Engineer: The target is a DUF5615 domain-containing protein from Alphaproteobacteria: MTARLLVDQCVSRTLVEPIFSPLADVLFVWDAARNAVDEDVLALACAEDRILMTEDFDFGRLIFGDRLPAPPGLIHLVLEGMSRREREERLFAHAVGLLARAQDRFVVISKDAIRARRLR

The starting nanobody is: QVQLVETGGGLVQAGGSLRLSCAASGSTSRILAMGWFRQAPGKEREFVATIELVDDDTYYADSVKGRFTISRDNGKNMVYLQMHSLKPEDTAIYYCAASARLGLTEPKYFDYWGQGTQVTVSS

A model of the two together, with the target as the first chain:
Amino acid sequence: MTARLLVDQCVSRTLVEPIFSPLADVLFVWDAARNAVDEDVLALACAEDRILMTEDFDFGRLIFGDRLPAPPGLIHLVLEGMSRREREERLFAHAVGLLARAQDRFVVISKDAIRARRLR
Amino acid sequence: QVQLVETGGGLVQAGGSLRLSCAASGSTSRILAMGWFRQAPGKEREFVATIELVDDDTYYADSVKGRFTISRDNGKNMVYLQMHSLKPEDTAIYYCAASARLGLTEPKYFDYWGQGTQVTVSS
Repeated sequence: MTARLLVDQCVSRTLVEPIFSPLADVLFVWDAARNAVDEDVLALACAEDRILMTEDFDFGRLIFGDRLPAPPGLIHLVLEGMSRREREERLFAHAVGLLARAQDRFVVISKDAIRARRLR
Repeated sequence: QVQLVETGGGLVQAGGSLRLSCAASGSTSRILAMGWFRQAPGKEREFVATIELVDDDTYYADSVKGRFTISRDNGKNMVYLQMHSLKPEDTAIYYCAASARLGLTEPKYFDYWGQGTQVTVSS
């Protein structure tokens, strides 16, 4: 089964497209809903049945605090403090695992850890 | 506005136990994680323990694992740190903190902080 991914506008396309497009059906918010606000991006992920990939920490609040409908999965990239090469290497090393772990889960990947929890 | 108030600090002998409490008030509906951090004189504030309020997942610093337990009441408004087998090196100001983020334990990811409560462990 090929994973379906929605990539938020805050995420660098040149970083993630070469790594994830070979592994998943990737839709970019830039193409589908340019300048969409977070609530609309979340709604699009749900409507398209896509795992949402983002660097924006507000999605946790929208799902768990505000109780908006959760997407099929969420990958939160916390990559600050890493060079471009370090980001590429870390995402390349974990891409398959991230897509697998994000099914029905909220996954956070940072420089030193990958943590997952139930989304529902 | 979220306000955090710590209680339960004090002086205790090495090997003893202490329970810290943190009461959260204000606009707490958006808080997803709470935790305890500590700061000894001349040192940076360090992670002790966190609990994620969505599923009660917990994380502990290696230095306190097996000795400290973080827990909470059924709501989001009380978090506890039960400390056992206390050592002189546990002496610090202990801060309660809260975050709107999940899966992160570094101080920079916590948005709200209490004023702290002193814990002193005598030898």

Analyst: All structures and binding effects here are computed, with no experimental measurement behind them.

Engineer: What happens with L32→Y/V54→F, numbering straight along the nanobody chain?

Analyst: Predicted affinity falls. In the starting design, CDR1's L32 rests against target G60 and CDR2's V54 against target F64, both in a helical region. The mutant has no reliable placement. Aromatic rings may be too bulky here, but the effects of the two cannot be separated. The starting design remains the baseline.

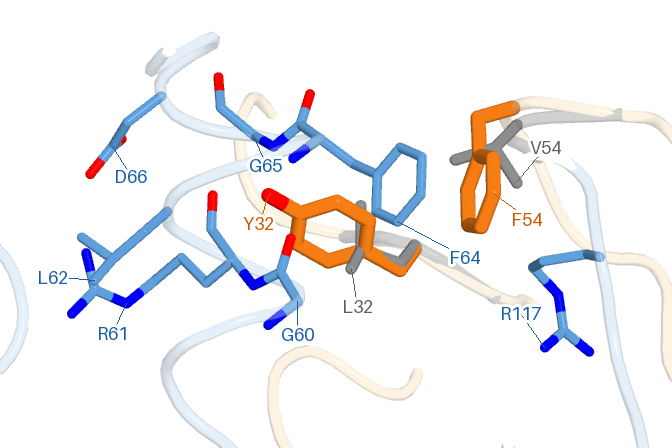
L32→Y/V54→F overlaid on the earlier pose near target G60 and F64, with old side chains gray, new ones orange and target residues blue. Here and below, any dashes link polar atoms that lie close in one sampled model; only those that persist from model to model count as bonds in the text.

Engineer: What about T105→G in CDR3?

Analyst: This mutant is predicted to bind more weakly. T105 only grazes target R115, yet with glycine the binding geometry becomes uncertain. So faint a contact explains little; perhaps glycine makes the loop too flexible. The baseline stays.

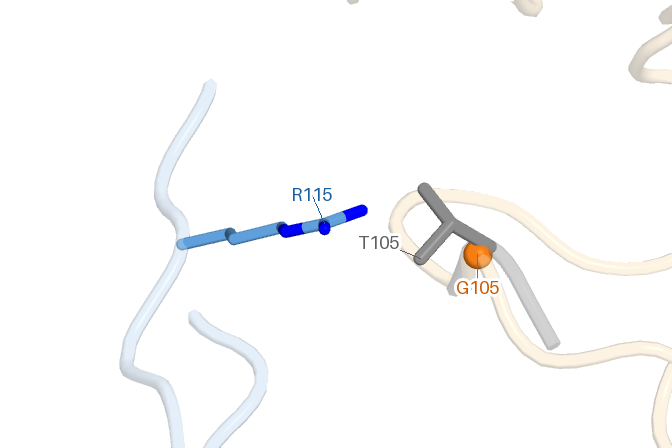
T105→G beside target R115.

Engineer: And R101→H, in the same loop?

Analyst: Predicted affinity rises, and this becomes the baseline. Histidine lies against target F57, as arginine did, and the binder's Y109 now reaches F57 too. A compact, mostly neutral ring may suit that phenyl group better than a long charged chain, leaving room for the tyrosine.

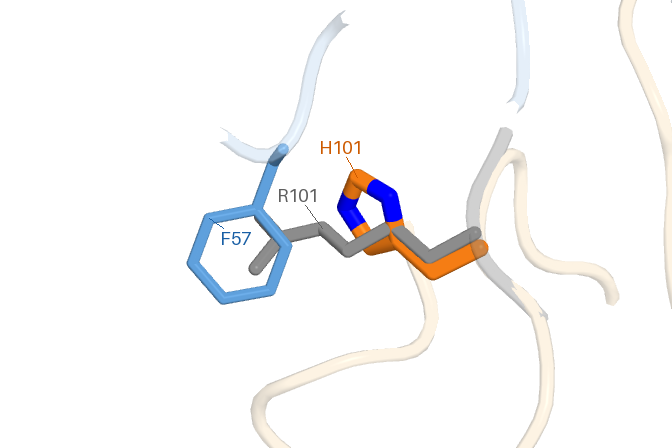
R101→H beside target F57.

Engineer: How does L32→I fare on that background?

Analyst: It is predicted to be severely damaging, so leucine stays. L32 touches target G60 and F64 in this baseline, while the isoleucine mutant finds no dependable pose. The two residues are equally large and similarly hydrophobic, which points to shape: isoleucine branches closer to the backbone and may fit the helix poorly.

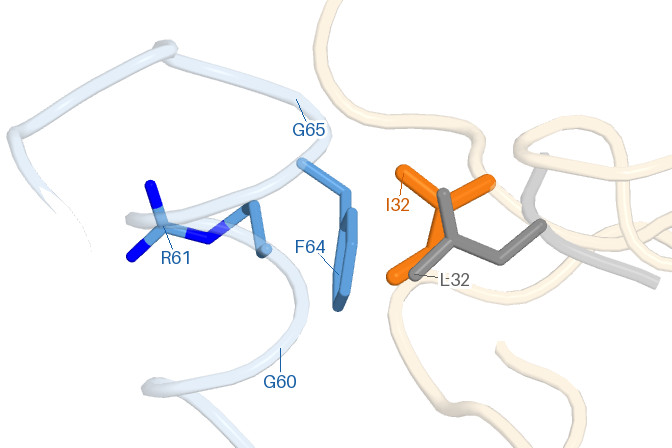
L32→I with target G60, R61, F64 and G65.

Engineer: What does D57→S in CDR2 do?

Analyst: The mutant is predicted to bind much more tightly and takes over as the baseline. The binder's D57 only brushed target A116 and R117, and serine makes no persistent contact, so the contacts don't explain the gain. Possibly the aspartate paid a price for shedding water, or repelled the binder's own E52 and D55, without forming a salt bridge in return.

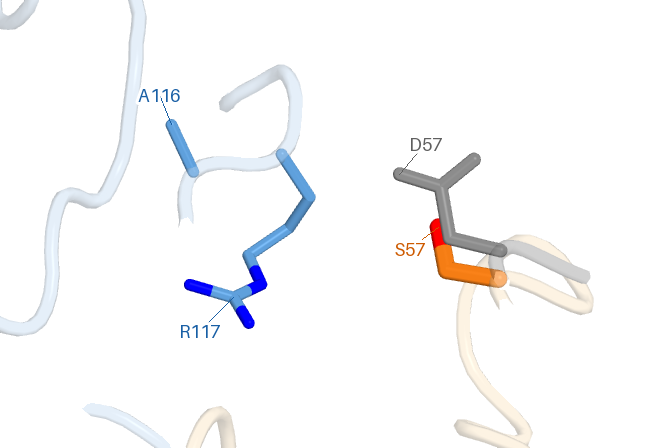
D57→S near target A116 and R117.

Engineer: Now L32→Y by itself?

Analyst: Predicted affinity falls sharply. Leucine sits against target G60, and with tyrosine the complex cannot be modelled reliably. Glycine has no side chain, so a neighbour can come close to the helix backbone, where a large, rigid ring may not fit. On this baseline, tyrosine does harm without V54→F, and it is dropped.

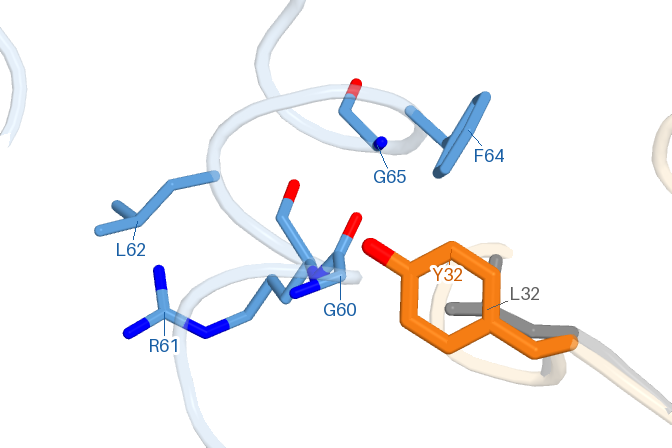
L32→Y superimposed on the earlier pose near target G60, R61 and F64.

Engineer: What about Y59→S in CDR2?

Analyst: That is predicted to destabilize the complex greatly. Y59 lies against R115, on a target strand. Serine hydrogen-bonds to that arginine instead, but the ring contact is gone, as is the backbone hydrogen bond from binder G103 to R115. The ring may hold the arginine in position for CDR3, so a new hydrogen bond can be a poor trade. Y59 stays.

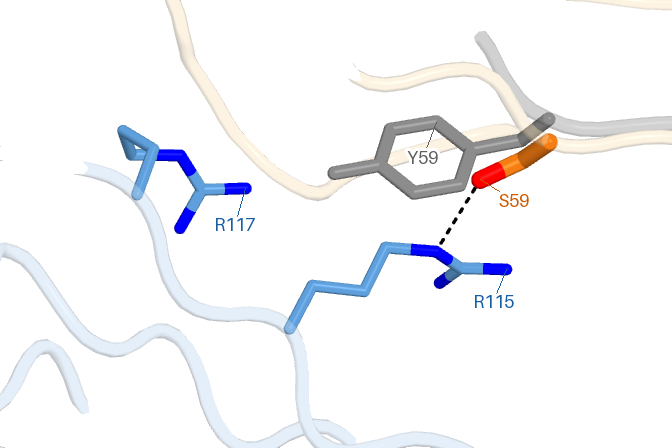
Y59→S with target R115 and R117.

Engineer: And G103→K in CDR3?

Analyst: Much weaker binding is predicted, so it is set aside. G103 bonds to target R115 through its backbone, and the lysine mutant has no well-defined pose. Such a close approach probably leaves little space for a side chain, and positive charge near an arginine could add to the cost.

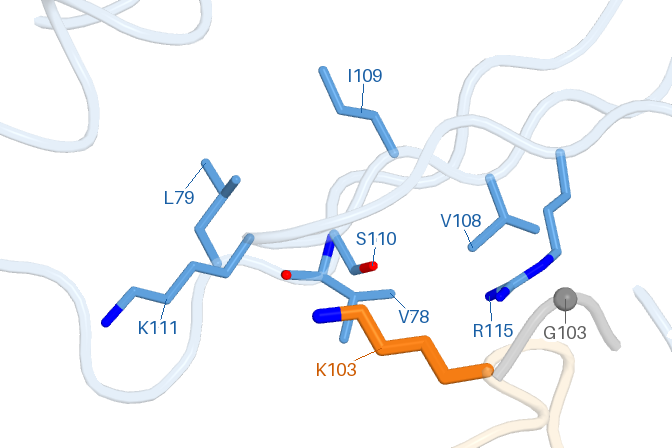
G103→K overlaid on the earlier pose near target V78, V108, S110 and R115.

Engineer: How about Y109→L, further along CDR3?

Analyst: Predicted affinity drops steeply, and tyrosine is kept. Y109 contacts F57 and V78 in the target's loops; with leucine, the docking is uncertain. Hydrophobicity alone seems insufficient. Leucine lacks both the flat ring and the hydroxyl that allowed a hydrogen bond to target E80 in the starting design.

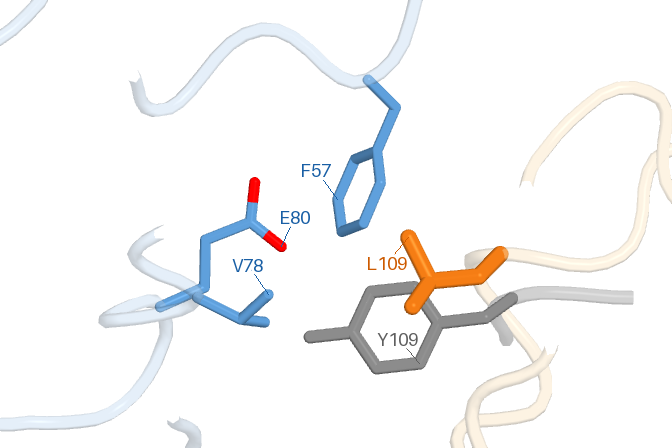
Y109→L with target F57, V78 and E80.

Engineer: What comes of L102→D in that loop?

Analyst: It is predicted to be highly damaging. L102 nestles against target F64 and R117, and the aspartate mutant has no trustworthy placement. Although an acid could pair with arginine, this spot probably calls for a nonpolar group, since burying charge beside phenylalanine is costly. The baseline is unchanged.

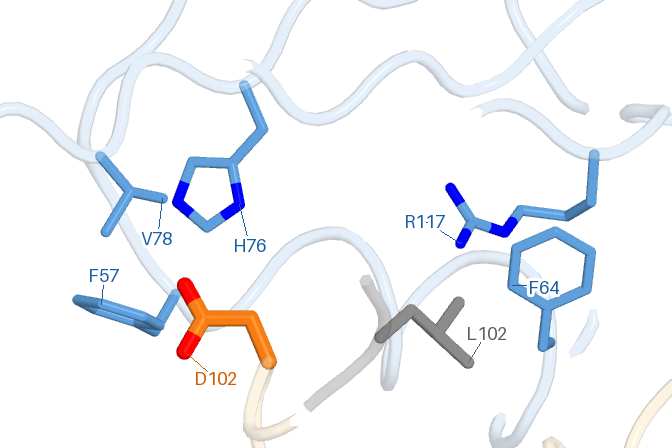
L102→D superimposed on the earlier pose near target F57, F64 and R117.

Engineer: And K108→D, also in CDR3?

Analyst: This mutant is predicted to bind far more weakly. K108 forms a salt bridge with target E80 in the baseline. No clear binding mode emerges with aspartate, which cannot make that bridge and would probably repel the glutamate. Lysine remains.

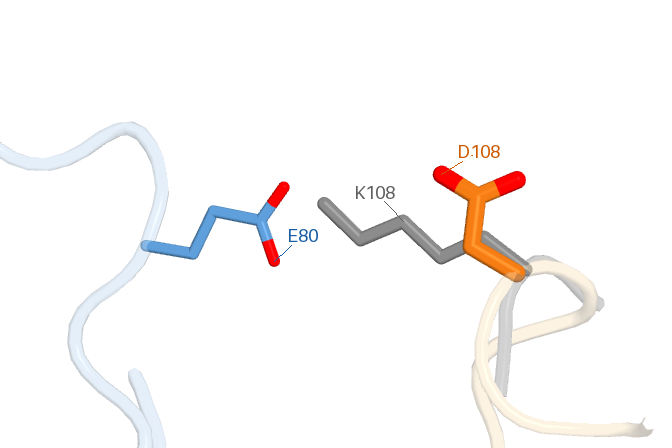
K108→D overlaid on the earlier pose near target E80.

Engineer: What does L32→R give?

Analyst: A large fall in predicted affinity, so leucine is retained. Its contact with target G60 gives way to an unresolved pose. Arginine would bring charge near target R61, but neutral isoleucine and tyrosine also do badly, so the likelier common cause is losing leucine's particular fit.

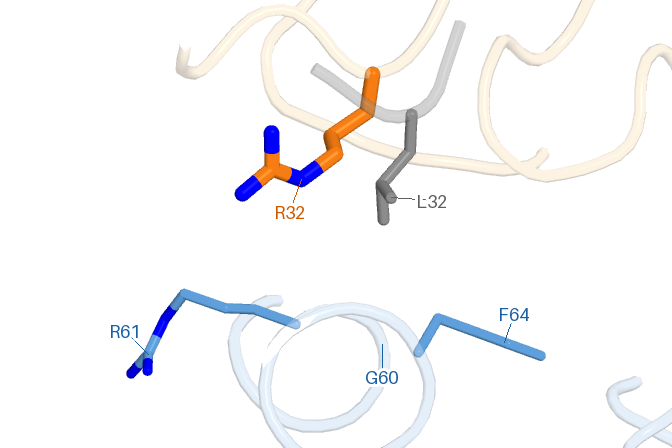
L32→R with target G60, R61 and F64.

Engineer: What about E52→G in CDR2?

Analyst: It is predicted to destabilize the complex severely and is not adopted. E52 makes a salt bridge with target R117, and the glycine mutant cannot be placed with confidence. Glycine removes the charge and may also loosen the backbone. Compared with D57, this acid has a definite partner, which probably makes it worth keeping.

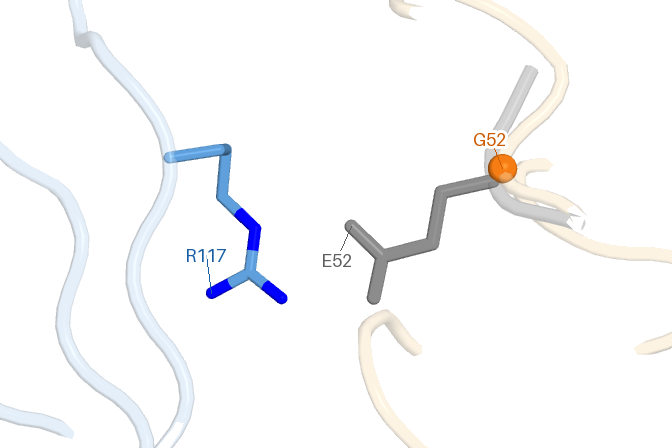
E52→G superimposed on the earlier pose near target R117.

Engineer: How does L32→A/L104→S do?

Analyst: Predicted binding is much weaker. L32 meets target G60, while CDR3's L104 covers a hydrophobic patch formed by target F57, V78 and V108. The mutant's position is uncertain. Both mutations remove nonpolar surface and could leave gaps, though neither is tested alone to apportion the loss. Both leucines stay.

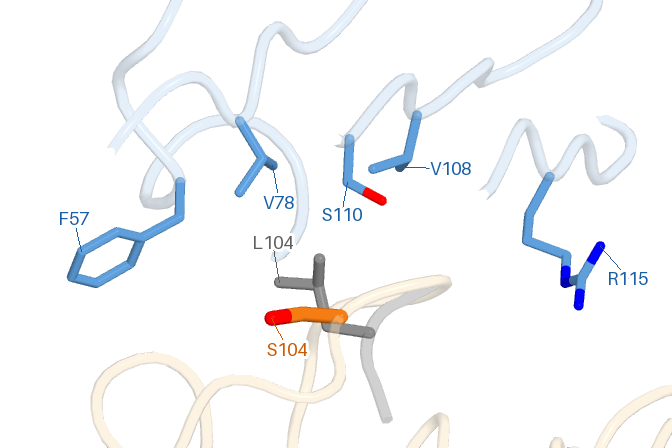
L104→S with target F57, V78 and V108.

Engineer: And L32→R/Y59→W?

Analyst: The pair is predicted to be very damaging, leaving the baseline in place. The original residues touch target G60 and R115 respectively, and the mutant yields no dependable arrangement. Since L32→R causes a large predicted loss by itself, this says little about tryptophan at position 59.

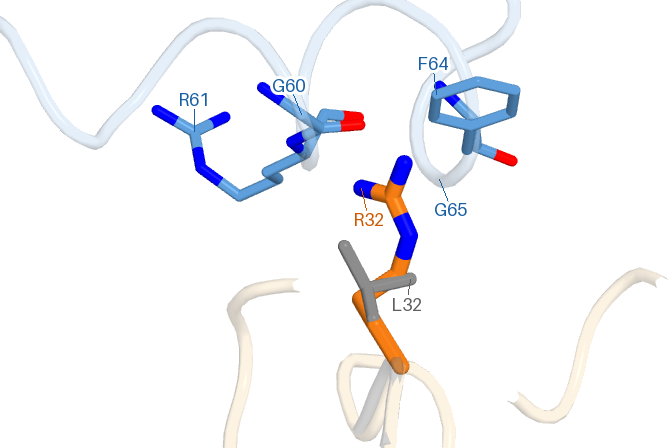
L32→R overlaid on the earlier pose near target G60, R61 and F64.

Engineer: What happens with G103→Q?

Analyst: Predicted affinity falls a long way, and glycine is kept. It supplies the backbone hydrogen bond to target R115, whereas glutamine leaves the pose undetermined. Glutamine is neutral, so charge cannot explain both this and the lysine result. More likely the position needs glycine's small size or its freedom of backbone angles.

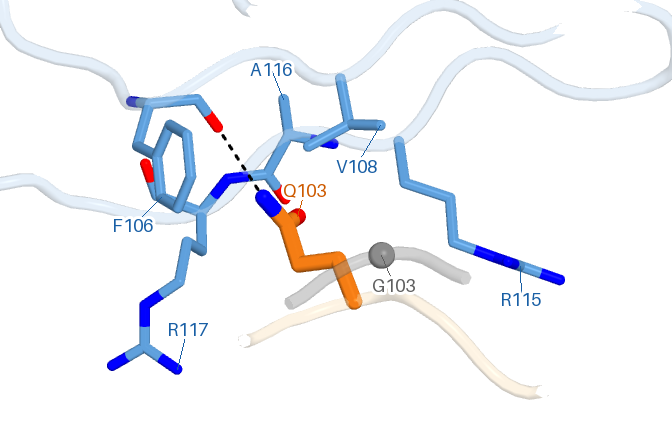
G103→Q with target V108, R115 and R117.

Engineer: What about S29→K/R30→Y in CDR1?

Analyst: This mutant is predicted to bind more tightly and becomes the baseline. S29 had no lasting contact, and R30 pressed against target R61, one positive charge beside another. Now K29 forms a salt bridge with target D66, while Y30 lies along R61, G65 and D66 and hydrogen-bonds to D66.

Elsewhere, binder L32 regains contact with target F64, V54 reaches R117, and D55 gains a hydrogen bond to the backbone of R118. Relieving repulsion and engaging D66 could both help, but neither mutation can be credited separately.

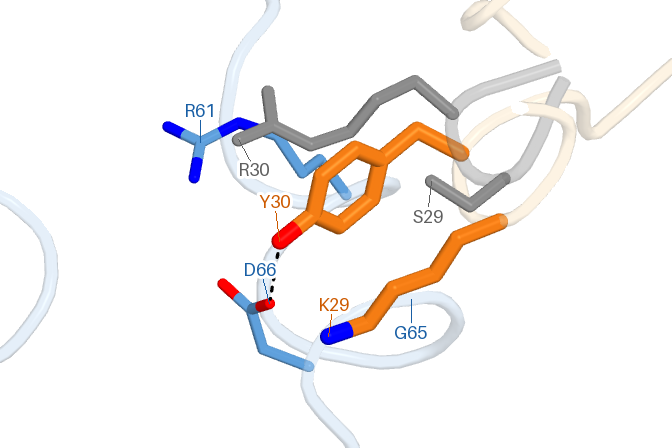
S29→K/R30→Y with target R61, G65 and D66.

Engineer: And D55→H in CDR2?

Analyst: Predicted affinity falls sharply, so the baseline stands. D55 sits against target R117 and R118 and hydrogen-bonds to the R118 backbone. With histidine, no reliable pose is found. A small acid probably suits these arginines and the exposed strand backbone better than a bulkier, largely uncharged ring.

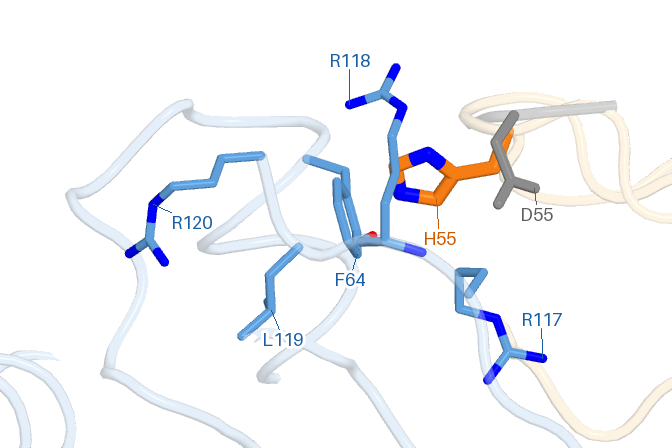
D55→H superimposed on the earlier pose near target R117 and R118.

Engineer: Which design is best overall?

Analyst: The one carrying S29→K/R30→Y/D57→S/R101→H. It is predicted to bind much more tightly than the starting nanobody, and its interface is modelled with confidence.

Its sequence is: QVQLVETGGGLVQAGGSLRLSCAASGSTKYILAMGWFRQAPGKEREFVATIELVDDSTYYADSVKGRFTISRDNGKNMVYLQMHSLKPEDTAIYYCAASAHLGLTEPKYFDYWGQGTQVTVSS

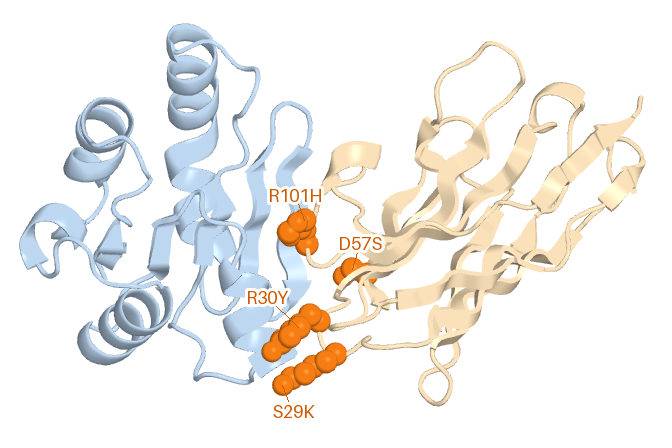
The final complex, with the target pale blue, the binder pale orange and side chains that differ from the start shown as orange spheres.

Engineer: So what does this target want from a binder?

Analyst: The predictions favor closely fitted nonpolar and aromatic groups, together with charges that have specific partners. On the target's helical region, that means leucine at binder position 32 against G60 and F64, with V54 and L102 also meeting F64. Binder K29 and Y30, favored as a pair, engage target D66.

Along the target's strands, the predictions favor binder E52 for R117 and D55 for R118. Target R115 is best served by the ring of Y59 and the backbone of G103. At binder position 57, serine is preferred to aspartate.

Around target F57, the favored set is binder H101, L104 and Y109, with L104 also covering target V78 and V108. Target E80 takes a salt bridge from K108 and a hydrogen bond from Y109.

The predictions argue against replacing binder L32, even with isoleucine, adding a side chain at 103, putting an acid at 102 or 108, or introducing glycine at 105. They also disfavor giving up the rings at 59 and 109 or the acids at 52 and 55.